Notes on a helical minibinder for a plasmid stabilization system protein

The surface we want to cover lies on a plasmid stabilization system protein from Hyphomicrobiales. It is a mixed patch: a greasy area where the end of a helix meets neighbouring strands, a glycine and an alanine in a loop beside it, and a rim carrying histidine and several arginines. The binder is a small helical protein that lays its second and fourth helices across this patch. Everything here is computed, not measured: the structures are models, and the binding effects are predictions from scoring those modelled interfaces. Whether any of these designs binds in reality is unknown.

Target sequence: MAVIFAPAAAQDVEEISDYIHAENPAAGRRFIAALRERCSRIADVPHGGVPRPTLWPGLRSFAFHRYVIFYTTDGDEVRVERVLHGARDTQWLLNSTPPCLVGLEHS

Starting binder sequence: SPEKEYEELKKRMKKKQSAVEILNLLFDIYEFWEDNEEYSKNSLSLVKKMKEIVEKQYKQGELTENAYQYLMNFANGYEEEIEEAQ

A model of the two together, with the target as the first chain:
């Protein structure tokens, strides 16, 4: 199954990789390799992620290190929509009622 | 030292923690394991204990369903990675 990155997800990965690389270039390379491996596993079992229908119909998520991979699938390909920090960028998943109950907008 | 880091992680687990604090502790346990792969058995024990903490807080009404699922997704993923590496 093919894996493609939406423009926003590609930007997310570049920013994360640059941040890690600035601290430790070897860690930056390991992050990219690990991300590539995880996306391959998502493509093998595309319905294995957590459904997030209240954010977007068909959206799923998968925890990855300290990040969350948000993706969609149509059965033939996986489209990675975002790669967000698990605490900083997605904290609302920890602290509140599901978005559909409080009217939170999509992010 | 790894032994000192491990003891500090254990101390952090003894306090009652918010969902965010639990998540950050899970992240720190994973990084400890990445940096000290010979501590896989210790790291696995910490992750399993964190799962017990999350389950207990959920049963006591201290975590929403979303927070519970979010925390368990990270904890389960870490447990699998550490188990596969052994």

In the starting model, the binder's Ala19, Leu23, Ala67 and Leu71 gather around the target's Leu94, with Leu23 also touching Ala87. Binder Tyr70 sits in the middle of helix 4 and reaches Val68, Gly86, Thr90, Leu93 and Leu94 of the target. Binder Phe74 and Phe27 cover the area around Arg66, while Tyr30 and Tyr78 meet His65. Two acidic side chains complete the picture: binder Glu31 pairs with target Arg66, and binder Glu81 with target Arg38. This design is the current lead as we begin, and each mutant is compared with the lead of its moment.

We start on helix 4 with p.Phe74Thr. Applied to this binder, it is predicted to yield a much looser binder of the target, so the lead stays as it is. Phe74 lies against the target's Ala63, Arg66, Tyr67 and Val68. For Thr74 the model gives no interface we can trust, so its contacts cannot be read. A likely reason for the loss is size: threonine is small and has no ring to cover this area.

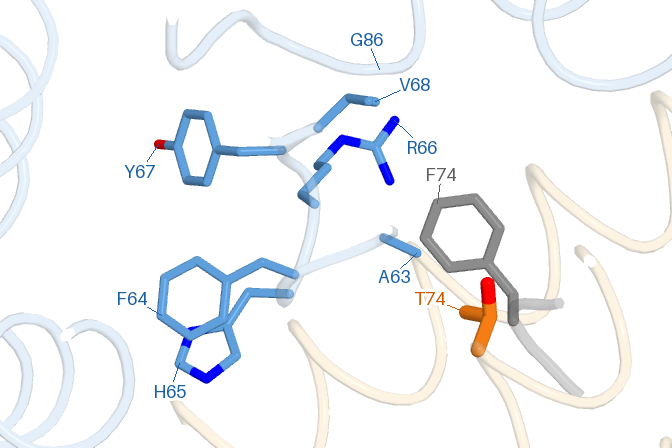
Close-up of p.Phe74Thr, old side chain gray and new one orange, with target residues including Ala63, Arg66, Tyr67 and Val68 in blue. In every panel, a dashed line is a polar contact in that particular model; a bond that most other predictions lack is treated as absent in the text.

Next comes p.Tyr70Lys. If we introduce it, what we expect to see is far looser binding, and the lead is kept. Tyr70 does two jobs: its ring packs against target Val68, Gly86, Leu93 and Leu94, and its side chain hydrogen-bonds to Thr90 and to the backbone of Gly86. The lysine mutant has no reliably placed interface. Presumably a charged, flexible chain is a poor substitute for an aromatic ring among leucines.

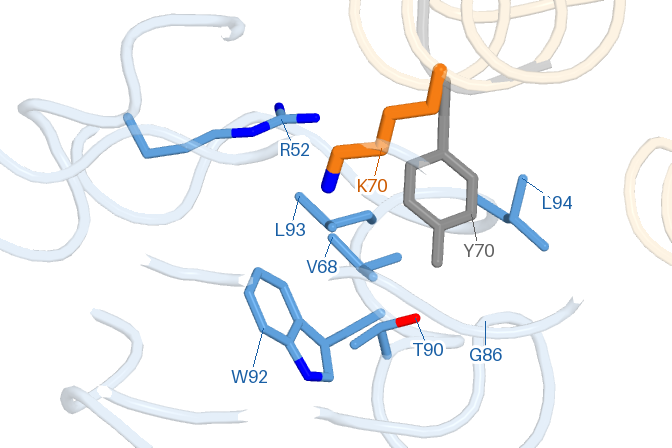
Close-up of p.Tyr70Lys, laid onto the earlier design's pose, with target residues including Val68, Gly86, Thr90, Leu93 and Leu94.

One turn beyond Phe74 on the same helix we try p.Tyr78Gln. The mutant's predicted binding to the target falls far below that of the current lead, which remains unchanged. Tyr78 packs on the target's His65 and hydrogen-bonds to that residue's backbone. Where Gln78 would settle is not clear from the model. Glutamine is polar enough to hydrogen-bond, so the missing aromatic ring is the more plausible cause.

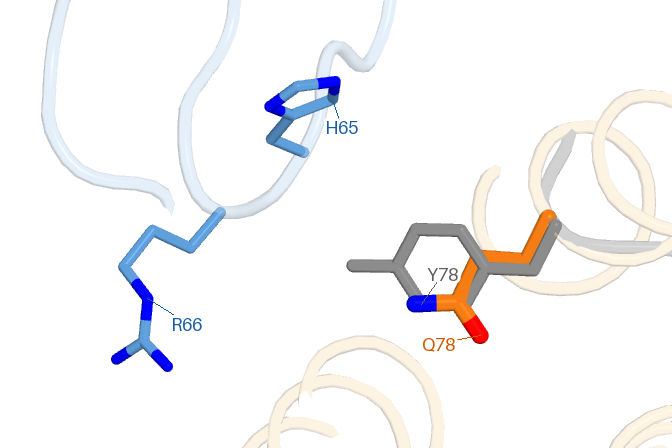
Close-up of p.Tyr78Gln, laid onto the earlier design's pose, with target residues His65 and Arg66.

We return to the central tyrosine with p.Tyr70Gln. Predicted binding to the target is what we examine, and the result is a large loss relative to the lead, which we keep. The contacts at stake are again those with Val68, Gly86, Thr90, Leu93 and Leu94 of the target. Gln70 has no dependable modelled position. It is uncharged, so charge alone cannot explain the trouble at this site; the loss of the ring fits both replacements.

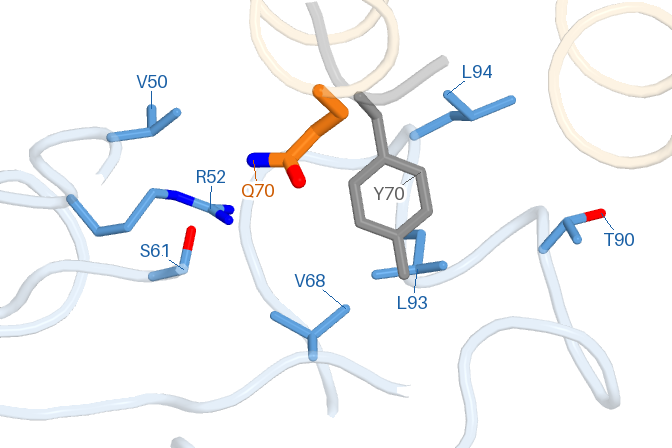
Close-up of p.Tyr70Gln, with target residues including Val68, Thr90, Leu93 and Leu94.

What if the ring is kept but enlarged? p.Tyr70Trp, applied to this binder, is predicted to yield a looser binder of the target, though the drop is not as steep as the largest ones. The lead stands. Tyrosine both packs and hydrogen-bonds here, and the model does not settle how Trp70 would sit. Tryptophan is aromatic but bulkier and lacks the tyrosine hydroxyl, so size, lost polarity or both may be responsible.

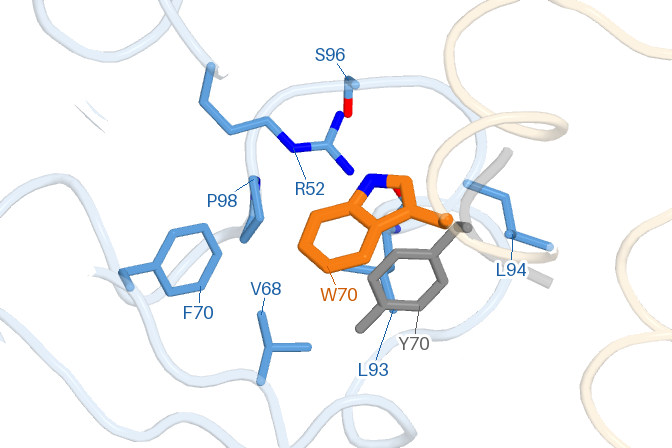
Close-up of p.Tyr70Trp, with target residues including Val68, Leu93 and Leu94.

Now we cross to helix 2 and p.Phe27Tyr. If we make this replacement, the forecast is much looser binding, and Phe27 is retained in the lead. Phe27 packs against the target's Arg66 and Gly86. The tyrosine mutant's interface is too uncertain to interpret. The two side chains differ only by a hydroxyl, so the inference is that the added polar group is unwelcome in this spot.

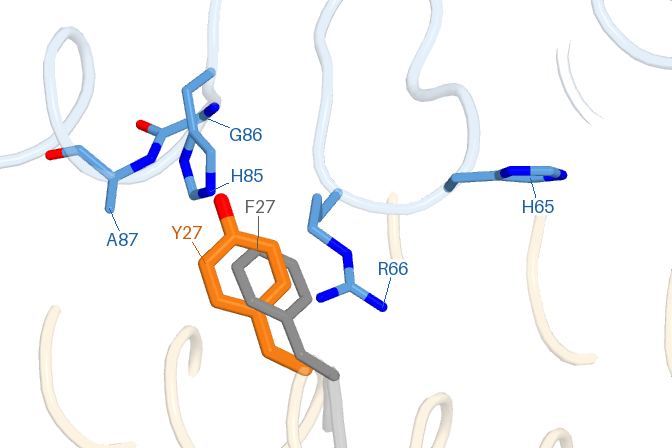
Close-up of p.Phe27Tyr, with target residues including Arg66, Gly86 and Ala87.

Near the start of the same helix is p.Val20Gln. This mutant's predicted binding to the target parallels that of the current lead, and with nothing gained it is not carried forward. Val20 only grazes the target's Leu94. Gln20 is similarly marginal, brushing Ala87, Gln91 and Leu94. A position with such light contact probably has little to lose or gain from a change in polarity.

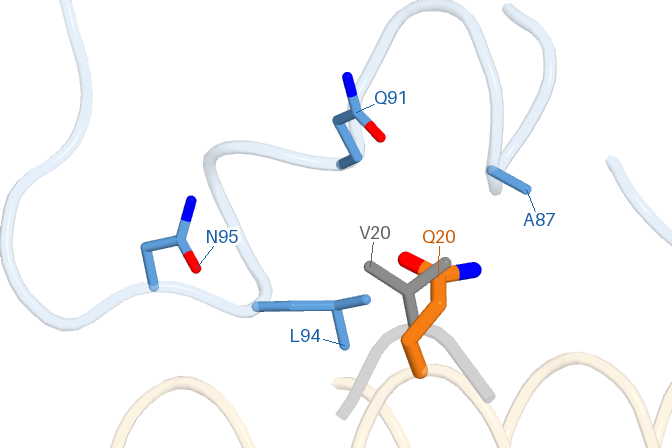
Close-up of p.Val20Gln, with target residues Ala87, Gln91, Leu94 and Asn95.

One turn along we find p.Leu23Phe. Examining the predicted binding of this mutant, we find a large loss relative to the lead, which keeps its leucine. Leu23 packs against target Ala87 and Leu94. The model offers no trustworthy placement for Phe23. Both side chains are greasy, so hydrophobicity is not the issue; the bulk of the ring probably is.

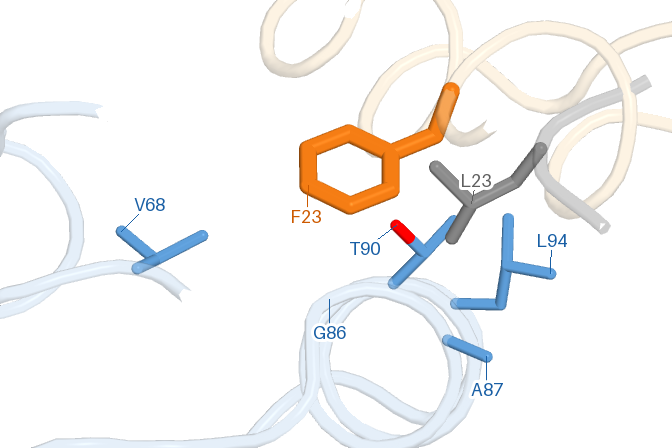
Close-up of p.Leu23Phe, with target residues including Gly86, Ala87 and Leu94.

We go back to Phe27, this time with p.Phe27Trp. Applied to this binder, the replacement is predicted to yield a looser binder of the target, a clear loss but not among the most severe. The lead is unchanged. The phenylalanine's packing on target Arg66 and Gly86 has no confidently modelled counterpart in Trp27. Tryptophan is larger than phenylalanine, and the space here may not allow for that.

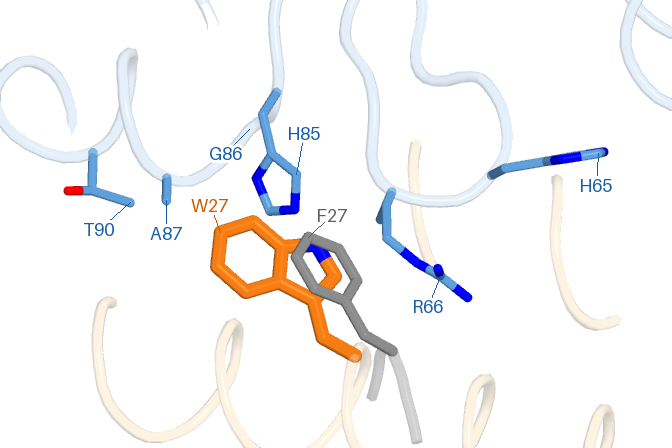
Close-up of p.Phe27Trp, with target residues including Arg66, Gly86 and Ala87.

The next mutant, p.Tyr30Ala, cuts a side chain back almost to nothing. What we expect to see is looser binding, by a plain margin, and the lead keeps Tyr30. This tyrosine packs on the target's His65 and hydrogen-bonds to it. Ala30's surroundings are not modelled with confidence, but alanine has neither a ring nor a polar group with which to replace those contacts.

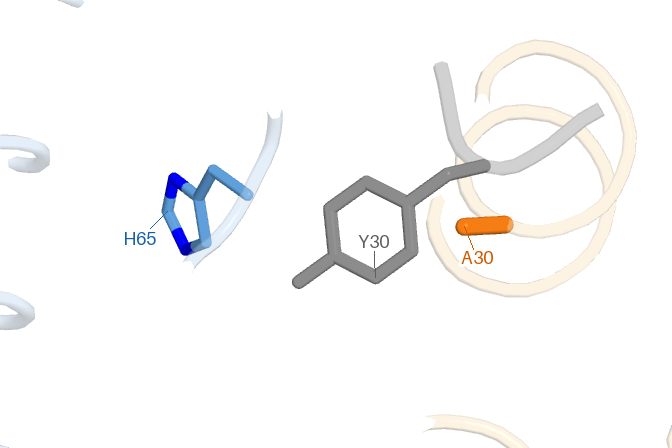
Close-up of p.Tyr30Ala, with target residue His65.

Beside it sits the acidic residue changed in p.Glu31Lys. The mutant's predicted binding is far weaker than the current lead's, and the replacement is dropped. Glu31 forms a salt bridge with the target's Arg66. We have no firm model of Lys31 at the interface, but the charge argument is simple: lysine and arginine are both positive, so attraction would give way to repulsion.

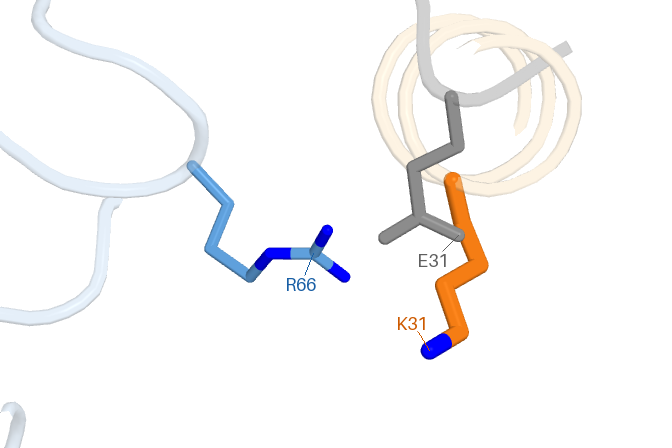
Close-up of p.Glu31Lys, with target residue Arg66.

On helix 4, next to Phe74, we examine p.Asn73Arg. For predicted binding to the target, the result is a large loss relative to the lead, and Asn73 stays. The asparagine makes only slight contact with the target's Val50, Arg52 and Ala63. The pose of Arg73 is not dependable. One plausible cause is that a positive charge is being brought close to the target's own Arg52.

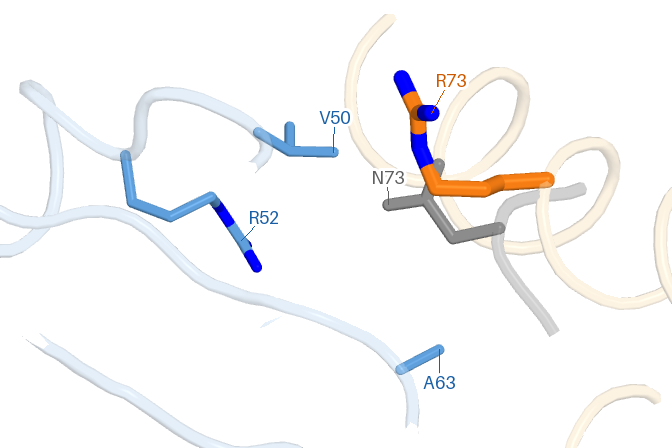
Close-up of p.Asn73Arg, with target residues Val50, Arg52 and Ala63.

Phe74 comes up again, now as p.Phe74Leu. Applied to this binder, it is predicted to yield a looser binder of the target, plainly so, and the lead holds. The phenylalanine covers target Ala63, Arg66, Tyr67 and Val68, while Leu74 has no clear modelled arrangement. Leucine is greasy but smaller and not aromatic. Taken with the threonine mutant, this suggests that the site needs the size or the ring of phenylalanine, not just an apolar side chain.

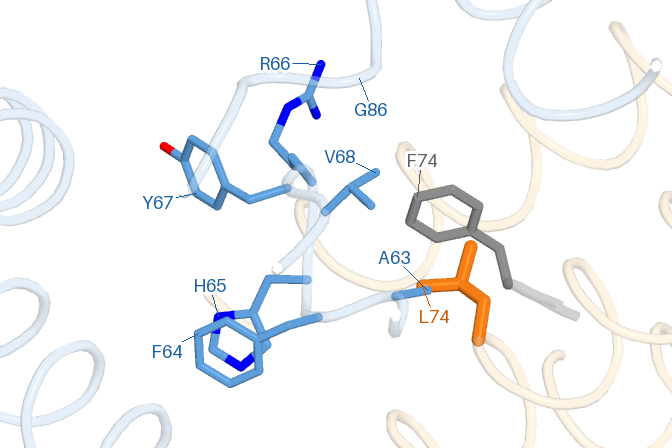
Close-up of p.Phe74Leu, with target residues including Ala63, Arg66, Tyr67 and Val68.

Position 73 also returns, with p.Asn73Met. If we introduce it, what the prediction shows is much tighter binding, and this mutant becomes the current lead. The asparagine barely met the target at Val50, Arg52 and Ala63. Met73 instead packs against Val50, Ser61, Phe62, Ala63 and Val68. A long, uncharged, greasy side chain suits this largely apolar patch, which is probably why methionine does well where arginine does not.

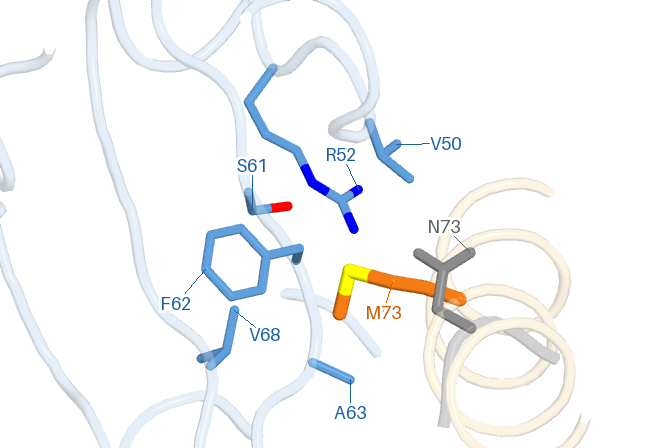
Close-up of p.Asn73Met, with target residues Val50, Arg52, Ser61, Phe62, Ala63 and Val68.

With Met73 in place, we move one turn back along helix 4 to p.Gln69Ser. This mutant's predicted binding to the target outperforms the current lead by a wide margin, so it takes over as lead and carries both Met73 and Ser69. Gln69 has only a fleeting contact with the target's Arg52, whereas Ser69 hydrogen-bonds to it. The shorter polar side chain may simply fit better beside that arginine.

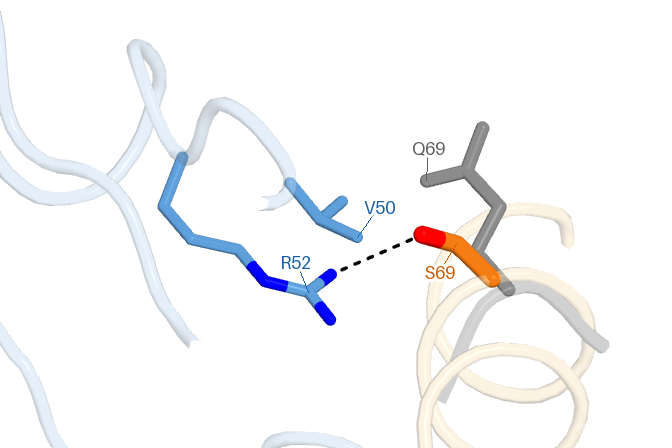
Close-up of p.Gln69Ser, with target residues Val50 and Arg52.

The following replacement, p.Glu3Lys, is on helix 1. When we examine its predicted binding to the target, the result is parity with the lead, which is left as it is. Neither Glu3 nor Lys3 holds a steady contact with the target. Even a reversal of charge, it seems, matters little this far from the interface.

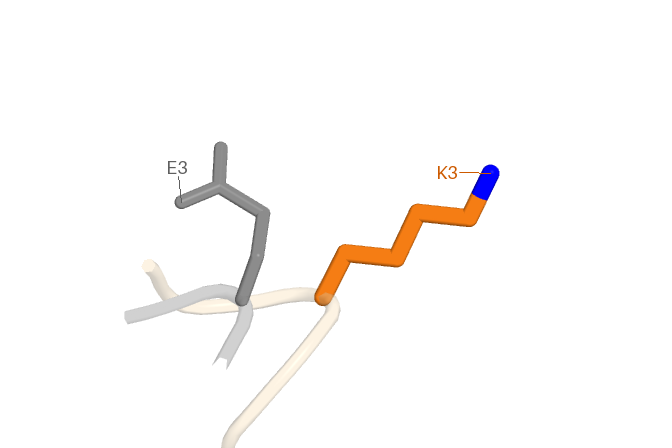
Close-up of p.Glu3Lys, with no target residue close enough to be drawn.

Back on helix 2, we test p.Leu23Met in the new lead. Applied to this binder, it is predicted to yield a looser binder of the target, a plain loss, and Leu23 is kept. The contacts do not explain this. In the present lead Leu23 packs on target Ala87, while Met23 packs on both Ala87 and Leu94. Elsewhere in the mutant, binder Phe27 gains packing on His85 and Phe74 on Val68. More contact, then, does not guarantee a better prediction.

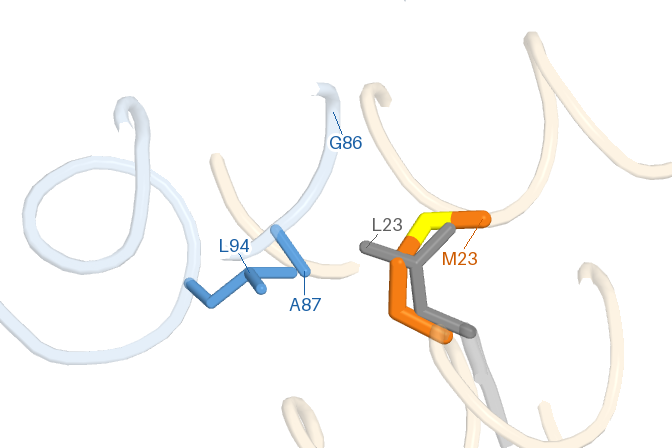
Close-up of p.Leu23Met, with target residues Gly86, Ala87 and Leu94.

We also repeat p.Tyr78Gln in the new lead. What we can expect to see is far looser binding, as in the starting design, and Tyr78 remains. This time the interface is modelled clearly enough to read. Tyrosine's packing on target His65 and its hydrogen bond to the backbone there both vanish, and Gln78 holds nothing steadily. The salt bridge between binder Glu81 and target Arg38 is lost as well. Small packing gains by Leu23 on Leu94 and by Phe74 on Gly86 evidently do not compensate.

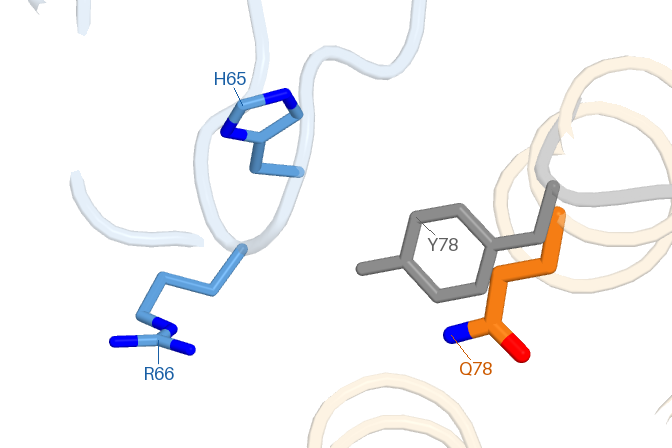
Close-up of p.Tyr78Gln in the later lead, with target residues His65 and Arg66.

Then comes p.Glu31Asp. The mutant's predicted binding to the target is level with that of the current lead, and the replacement is not adopted. Glu31 makes a salt bridge with the target's Arg66. Asp31 keeps that bridge and adds a hydrogen bond to His65, while Leu23 gains packing on Leu94. The additions bring no predicted advantage. Holding on to the negative charge is probably what keeps binding steady.

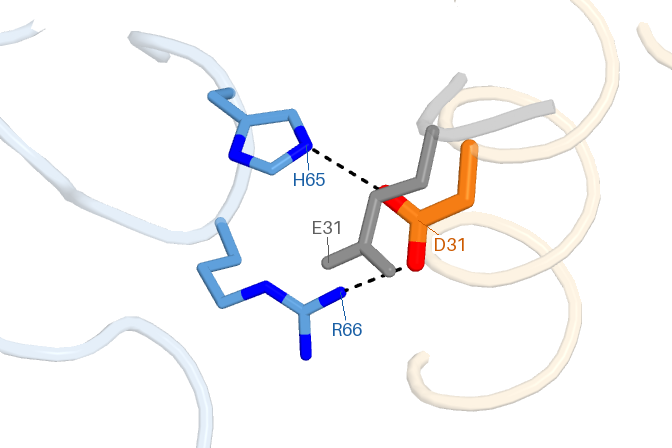
Close-up of p.Glu31Asp, with target residues His65 and Arg66.

The best design overall is therefore the lead carrying p.Asn73Met + p.Gln69Ser, predicted to bind far better than the starting design.

Final binder sequence: SPEKEYEELKKRMKKKQSAVEILNLLFDIYEFWEDNEEYSKNSLSLVKKMKEIVEKQYKQGELTENAYSYLMMFANGYEEEIEEAQ

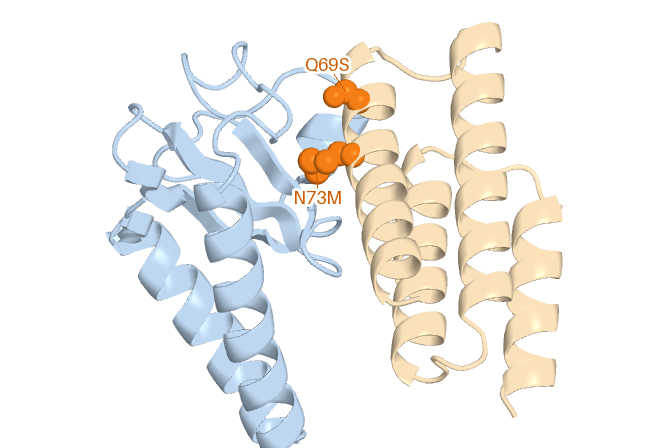
The whole final complex, target pale blue and binder pale orange, with the side chains that differ from the start shown as orange spheres.

What does this target want from a binder? The predictions favor a helix that places tyrosine at position 70, over Val68, Gly86, Thr90, Leu93 and Leu94 of the target. Lysine, glutamine and tryptophan all lose there, so both the ring and its size appear to matter. Phenylalanine is favored at 74 over leucine or threonine, and at 27 over tyrosine or tryptophan, which suggests a snug apolar site at 27. Leucine is preferred at 23: phenylalanine may be too bulky, while the loss with methionine remains unexplained.

Around the target's His65, keep the tyrosines at 30 and 78; alanine at the first and glutamine at the second are both predicted to cost binding. Facing Arg66, keep a negative charge at 31, where glutamate and aspartate serve equally well and lysine does not. Beside Val50, Phe62 and Ala63, a long greasy side chain such as methionine is favored at 73, and arginine is to be avoided. Near Arg52, a serine at 69 is favored over glutamine, though it was tried only with Met73 already present, so its value alone is not known. Positions 3 and 20 tolerate the changes tried, and offer little to work with.

The broader lesson is to fill the apolar patch with side chains of the right size, answer the arginines with negative charge or a small polar group, and avoid bringing more positive charge to that rim.